# Side-chain edits in a minibinder against a COQ10 START domain protein

The starting design was a 65-residue minibinder that laid two helices against a largely hydrophobic surface of its target, the coenzyme Q-binding protein COQ10 START domain-containing protein.

Target sequence: MASSFTVITRASVAREELFDLSLDIDAHLASMSASDERAIGGVTSGAIGLGETVTWRARHFGVWFTMTSRITALDRPARFVDDQTRGPFRSFRHEHVFEDDGDGGTVMTDTLTLASPVFGALAERLILVPYLRRLIVERNRHLVDALDAR

Starting design: SISKEALLKILRKQLEKLEKRLEKIEKAMAEGGEDDEEAEDSEFKEKMLKQGIAVLKKLIRILEQ

Modelled complex:
Amino acid sequence: MASSFTVITRASVAREELFDLSLDIDAHLASMSASDERAIGGVTSGAIGLGETVTWRARHFGVWFTMTSRITALDRPARFVDDQTRGPFRSFRHEHVFEDDGDGGTVMTDTLTLASPVFGALAERLILVPYLRRLIVERNRHLVDALDAR
Amino acid sequence: SISKEALLKILRKQLEKLEKRLEKIEKAMAEGGEDDEEAEDSEFKEKMLKQGIAVLKKLIRILEQ
Repeated sequence: MASSFTVITRASVAREELFDLSLDIDAHLASMSASDERAIGGVTSGAIGLGETVTWRARHFGVWFTMTSRITALDRPARFVDDQTRGPFRSFRHEHVFEDDGDGGTVMTDTLTLASPVFGALAERLILVPYLRRLIVERNRHLVDALDAR
Repeated sequence: SISKEALLKILRKQLEKLEKRLEKIEKAMAEGGEDDEEAEDSEFKEKMLKQGIAVLKKLIRILEQ
């Protein structure tokens, strides 16, 4: 059984800017500093596009993980999806949706759907999901702060 | 909300399951009979199980403090 959660983030910039920054590998790495994340394969810098992959190495709970993600849907500036193609999850999908807020800003909605063979359903829901939610909230805060500093 | 004791019970049970799965994979790999593709898949699964076991042990240690 898979777990799912959603994070909603509001920004004062146009959705094109936030969309494009969200596909930038360098911006992603900067936003994930707490896990010592590095891009070690595929598109390792600049913008990643439809069908392309990136392989991440990151540290969680004192353990290093390697994960390859592919952009499986891309509709600029409204939506893109990345899916794990190889890594520690049984399945992992991250949907990014960007909507105009009516005042020149953006509402960004991140929906993660995942299943871990390690945690079992209960520990996944109680420990892994809150942990991942916190990582996404921090990622999004960093992206918004970077755009606001421009 | 869930208690620390209930979380520890859940994590310890899961750890036991993963350790049993790891033992089975390692036994199958040691007995041979796998082609190169099957061996690579088994080695990946073994690595993932070892990483998961390390994570669960770390979480248990944190909760026991």

On binder helix 1, Leu7, Ile10 and Leu11 covered the target's helical residues Leu122, Leu126 and Ile127. Gln14 and Leu18 met the target loop carrying Val118 and Phe119, with Gln14 hydrogen-bonded to the Val118 backbone. On helix 2, Phe44 and Met48 rested on target Arg86 and Pro88, and Gln51 hydrogen-bonded to the backbone of target Trp64. Gln51, Val55, Leu56, Lys58 and Leu59 together covered target Phe61, Val63, Phe65 and Phe119.

All structures and effects on binding described here were computed, and none was tested in an assay. Each mutant was made from, and compared with, the best design so far, called the parent. Edited positions always belong to the binder.

## 1. Position 44

With tyrosine in place of Phe44, the mutant scored level with the parent, which was retained. The ring still lay against target Arg86, and the residue added a hydrogen bond to the backbone of target Gly87. That bond may only have repaid the cost of taking a polar group out of water.

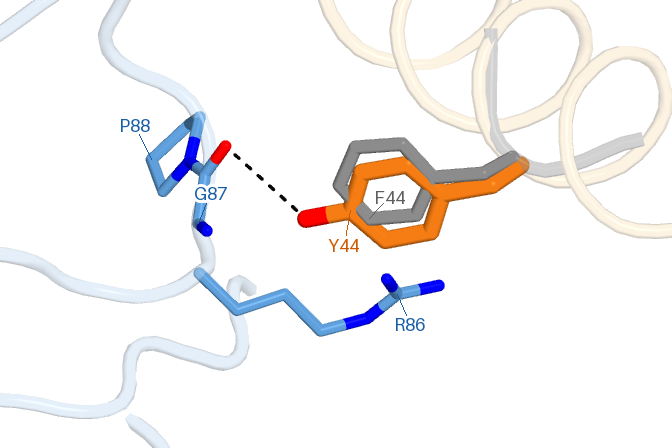
Tyrosine in place of Phe44 near target Arg86, Gly87 and Pro88, with the old side chain gray, the new one orange and target residues blue. Dashes in these pictures mark polar contacts in a single prediction; the discussion ignores those that don't recur across predictions.

## 2. Positions 48 and 52

Tryptophan in place of Met48, together with leucine in place of Gly52, scored far below the parent. Met48 had rested on target Pro88, while Gly52 had only grazed target Val118. The mutant could not be placed reliably on the target. Added bulk on successive helical turns may have held the surfaces apart, though neither edit could be blamed individually.

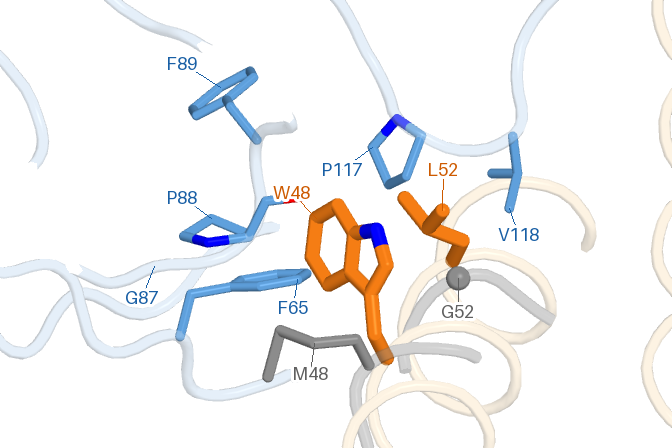
Tryptophan in place of Met48 and leucine in place of Gly52, with target Phe65, Pro88, Pro117 and Val118.

## 3. Position 18

Arginine in place of Leu18 was predicted to bind more weakly. It kept leucine's contact with target Val118 and hydrogen-bonded to the backbone of Pro117 and Val118. However, binder Gln14 lost its own bond to Val118, and binder Val55 left target Phe119. The long side chain seemed to gain its bonds at the expense of existing contacts.

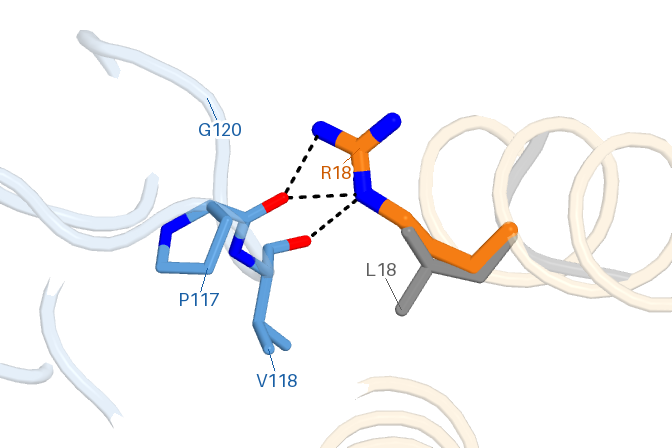
Arginine in place of Leu18, with target Pro117, Val118 and Gly120.

## 4. Position 18

Tyrosine in place of Leu18 made a much poorer predicted binder. Leucine had fitted against target Val118, but the mutant had no dependable bound arrangement. A large, rigid ring was perhaps even harder to accommodate beside this loop than flexible arginine.

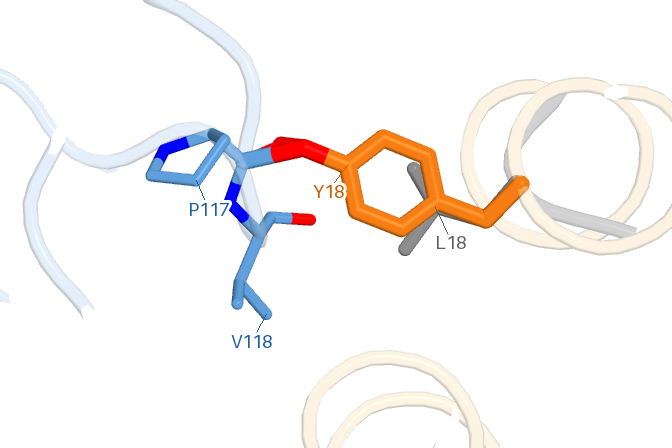
Tyrosine in place of Leu18, with target Pro117 and Val118.

## 5. Positions 11 and 44

The next mutant carried phenylalanine in place of Leu11 and tryptophan in place of Phe44, and its modelled interface deteriorated. Phe11 stayed on target Ile127, while Trp44 left Arg86 to lie against Gly87 and bond to its backbone. Binder Arg21 and Met48 reached target Pro117, but Leu7 lost target Leu126 and Ile127, and Leu59 lost target Phe119. The larger rings may jointly have shifted the binder off part of the hydrophobic surface.

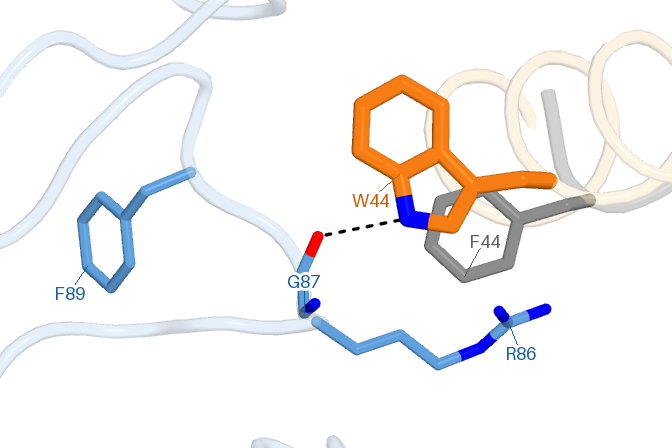
Tryptophan in place of Phe44, with target Arg86, Gly87 and Phe89.

## 6. Positions 40 and 44

Aspartate in place of Glu40, combined with histidine in place of Phe44, scored above the parent, and this mutant became the new parent. Neither acid at position 40 made a stable target contact in this comparison. His44 only brushed target Arg86 and Gly87, whereas phenylalanine had rested on Arg86, and binder Met48 gained target Pro117. A smaller, polar ring may suit this charged spot, but the contacts did not clearly explain the gain or assign it to one edit.

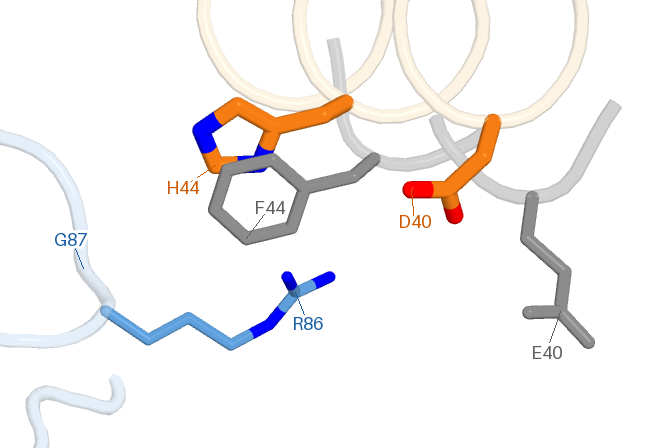
Histidine in place of Phe44 and aspartate in place of Glu40, with target Arg86 and Gly87.

## 7. Position 56

With phenylalanine in place of Leu56, the binder was predicted to bind more tightly, and the edit was carried forward. In the parent, Leu56 had made only marginal contact with target Val118. The ring reached target Phe119 and Ala123, while binder Val55 and Leu59 gave up Phe119. Phenylalanine probably filled a hydrophobic space that leucine had left partly empty.

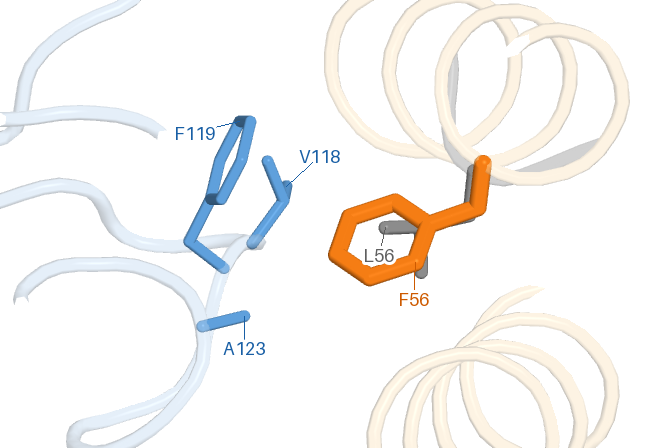
Phenylalanine in place of Leu56, with target Val118, Phe119 and Ala123.

## 8. Position 59

Isoleucine in place of Leu59 left predicted binding essentially unchanged, so leucine stayed. Both side chains lay against target Phe61 and Ile127. At equal size and similar hydrophobicity, the position of the branch apparently mattered little.

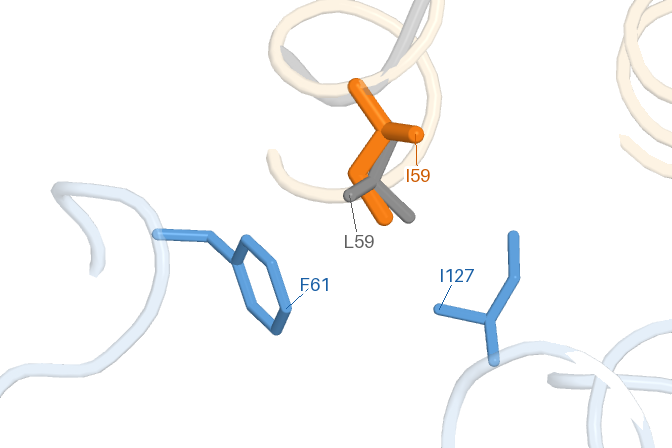
Isoleucine in place of Leu59, with target Phe61 and Ile127.

## 9. Positions 40 and 59

The mutant with asparagine in place of Asp40 and tyrosine in place of Leu59 scored far below the parent. In this parent, Asp40 formed a salt bridge with target Arg86, which neutral Asn40 scarcely reached. Tyr59 kept leucine's partners, target Phe61 and Ile127, but brought extra bulk and a hydroxyl to a nonpolar site. Either edit could have contributed to the decline.

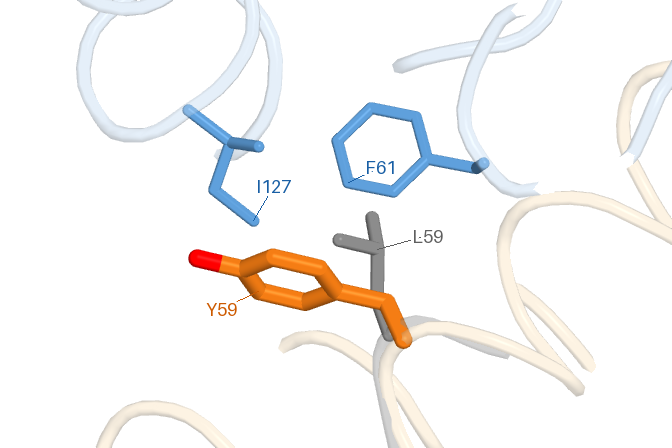
Tyrosine in place of Leu59, with target Phe61 and Ile127.

## 10. Positions 11 and 40

Aspartate in place of Leu11, paired with asparagine in place of Asp40, gave a poorer predicted binder. Asp11 kept little of leucine's contact with target Ile127, and Asn40 lost the salt bridge to target Arg86. Binder Val55 regained target Phe119 without offsetting the decline. A short, charged side chain is a poor partner for isoleucine, a plausible cause that this pair did not isolate.

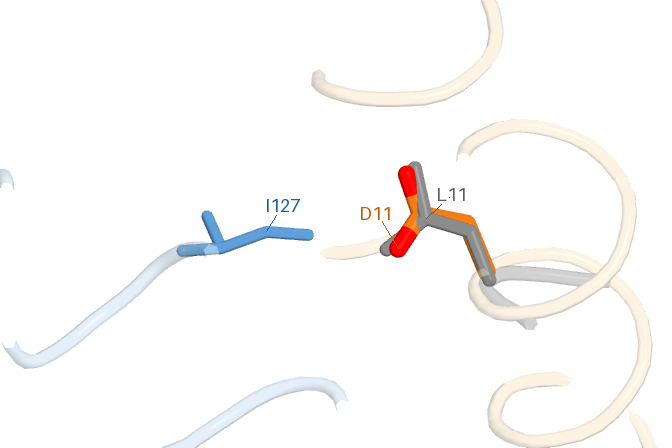
Aspartate in place of Leu11, with target Ile127.

## 11. Positions 14 and 40

With lysine in place of Gln14 and asparagine in place of Asp40, the modelled interface deteriorated sharply. Gln14 had bonded to the backbone of target Val118 and leaned on Phe119, whereas Lys14 only bonded to the Phe119 backbone. Binder Phe56 lost target Ala123, and the salt bridge was again absent. Glutamine's neutral amide may fit this loop better than a charged amine, although the second edit clouded the comparison.

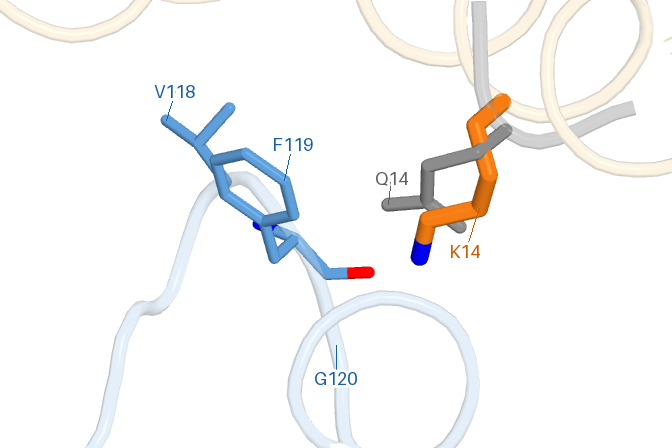
Lysine in place of Gln14, with target Val118, Phe119 and Gly120.

## 12. Position 18

Asparagine in place of Leu18 scored about the same as the parent and was not adopted. It preserved contact with target Val118 and added a hydrogen bond to that residue's backbone, while binder Met48 lost target Pro117 and Lys58 lost target Phe61. Set beside arginine and tyrosine, this suggested that size mattered more than polarity at position 18.

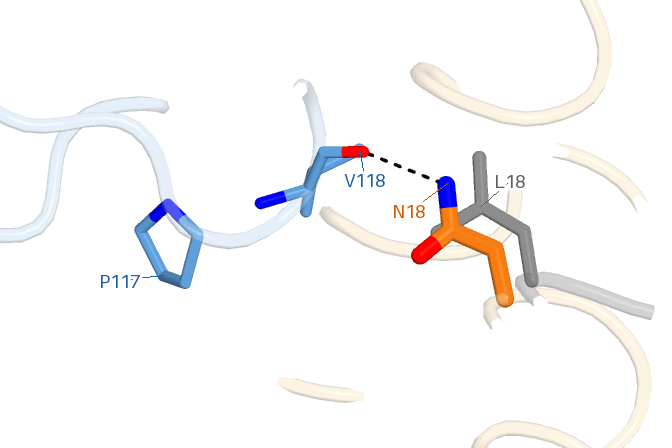
Asparagine in place of Leu18, with target Pro117 and Val118.

## 13. Positions 56 and 59

Tyrosine in place of Phe56, along with phenylalanine in place of Leu59, was predicted to bind much more weakly. Tyr56 traded target Ala123 for Val118, stayed on Phe119 and hydrogen-bonded to the backbone of both. Phe59 kept target Phe61 and Ile127 and, like binder Val55, gained Phe119. Meanwhile, on helix 1, Leu7 lost target Ile127 and Gln14 stopped leaning on Phe119. Together, the enlarged side chains may have crowded the site and displaced that helix.

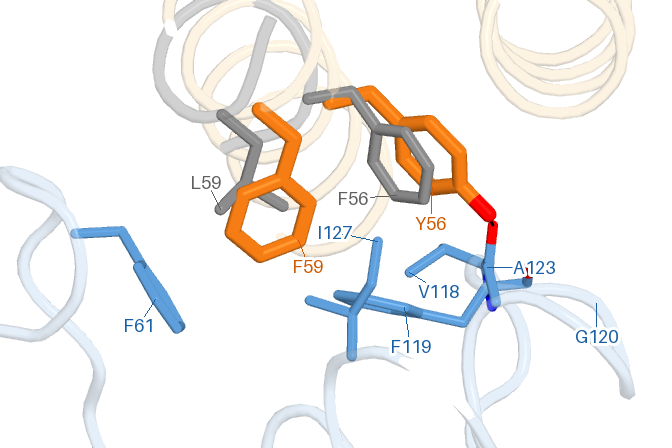
Tyrosine in place of Phe56 and phenylalanine in place of Leu59, with target Phe61, Val118, Phe119, Ala123 and Ile127.

## 14. Position 48

The modelled interface improved with valine in place of Met48, and this mutant became the parent. Valine kept methionine's contact with target Pro88 but not with Pro117, and binder Lys58 lost target Phe61. These losses did not explain the gain. A compact side chain with less flexibility to surrender may fit better here, consistent with the poor result of the tryptophan-containing pair.

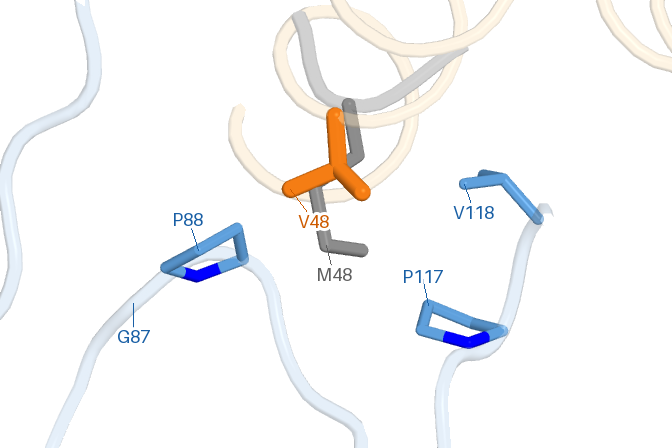
Valine in place of Met48, with target Gly87, Pro88, Pro117 and Val118.

## 15. Position 44

Valine in place of His44 scored below the parent. In this parent, histidine lay against target Arg86 and Gly87 and hydrogen-bonded to the Gly87 backbone. Valine made no lasting target contact, and the salt bridge from binder Asp40 also disappeared. Valine was probably too short to reach this part of the target, and its side chain cannot form hydrogen bonds.

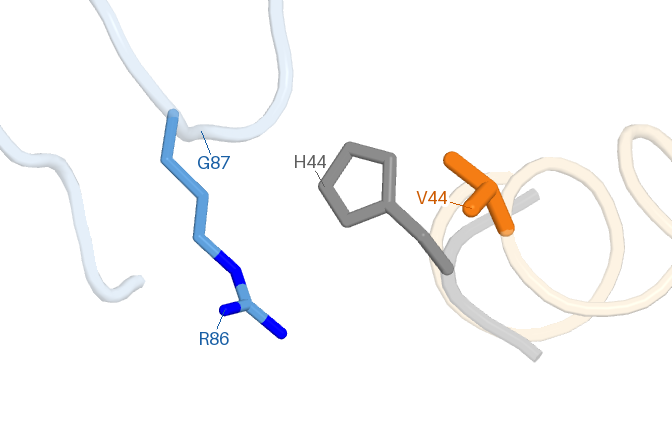
Valine in place of His44, with target Arg86 and Gly87.

## 16. Position 4

Arginine in place of Lys4 made no appreciable difference to predicted binding, and the parent was kept. Neither side chain engaged the target consistently, and the exchange preserved the positive charge.

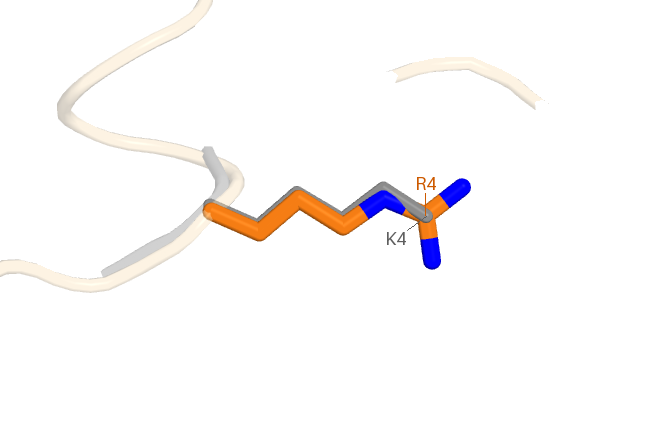
Arginine in place of Lys4, with no target residue close enough to be drawn.

## 17. Position 40

With alanine in place of Asp40, the mutant scored on a par with the parent, which again stood. Alanine hardly reached target Arg86 and could not form the salt bridge, so that bridge apparently contributed little. This pointed toward the edits at positions 59, 11 and 14 as the main liabilities in the Asn40 mutants, although those had a different parent and asparagine was never tried alone.

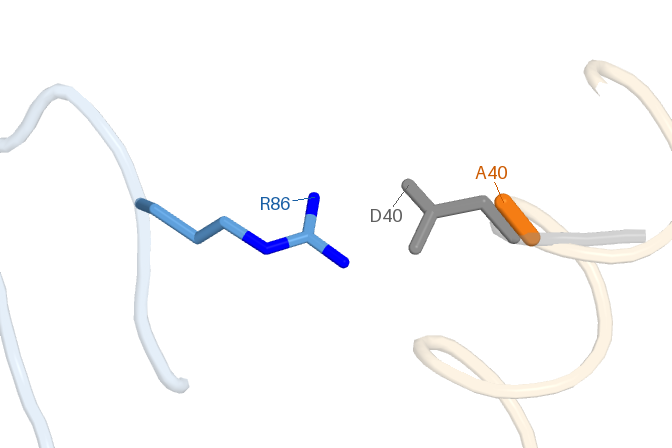
Alanine in place of Asp40, with target Arg86.

## The best design and what the target favors

The best design was mutant 14, which carried aspartate in place of Glu40, histidine in place of Phe44, valine in place of Met48 and phenylalanine in place of Leu56. It scored far above the starting design, and its interface was predicted with confidence.

Final design: SISKEALLKILRKQLEKLEKRLEKIEKAMAEGGEDDEEADDSEHKEKVLKQGIAVFKKLIRILEQ

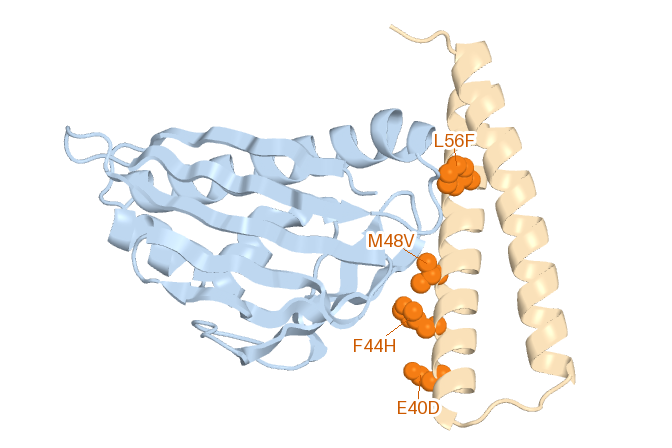
The final complex, with the target pale blue, the binder pale orange and side chains that differ from the start as orange spheres.

The predictions favored a closely fitted hydrophobic core. Phenylalanine at binder position 56 covered target Phe119 and Ala123, leucine or isoleucine at 59 met Phe61 and Ile127, and compact valine at 48 sat on Pro88. Leucine at 11 remained the preferred partner for Ile127. Binder Leu7, Ile10 and Val55 completed the core but were never varied.

Around this core, the predictions favored polar groups that reached the target backbone without disturbing their neighbours: glutamine at 14 for Val118 and histidine at 44 for Gly87. The unedited binder residues Gln51 and Arg21 bonded to the backbone of target Trp64 and Pro117, respectively. Position 18 suited a modestly sized side chain, either leucine or asparagine, while position 40 did not need its charge.

The predictions disfavored arginine or tyrosine at 18 and valine at 44. On the less certain evidence of paired edits, they also disfavored added bulk at 48 and 52, aromatic rings at 11 or 59, tryptophan at 44, tyrosine at 56, aspartate at 11 and lysine at 14. An extra hydrogen bond or salt bridge did not by itself ensure a better predicted binder, especially when hydrophobic contacts were lost elsewhere.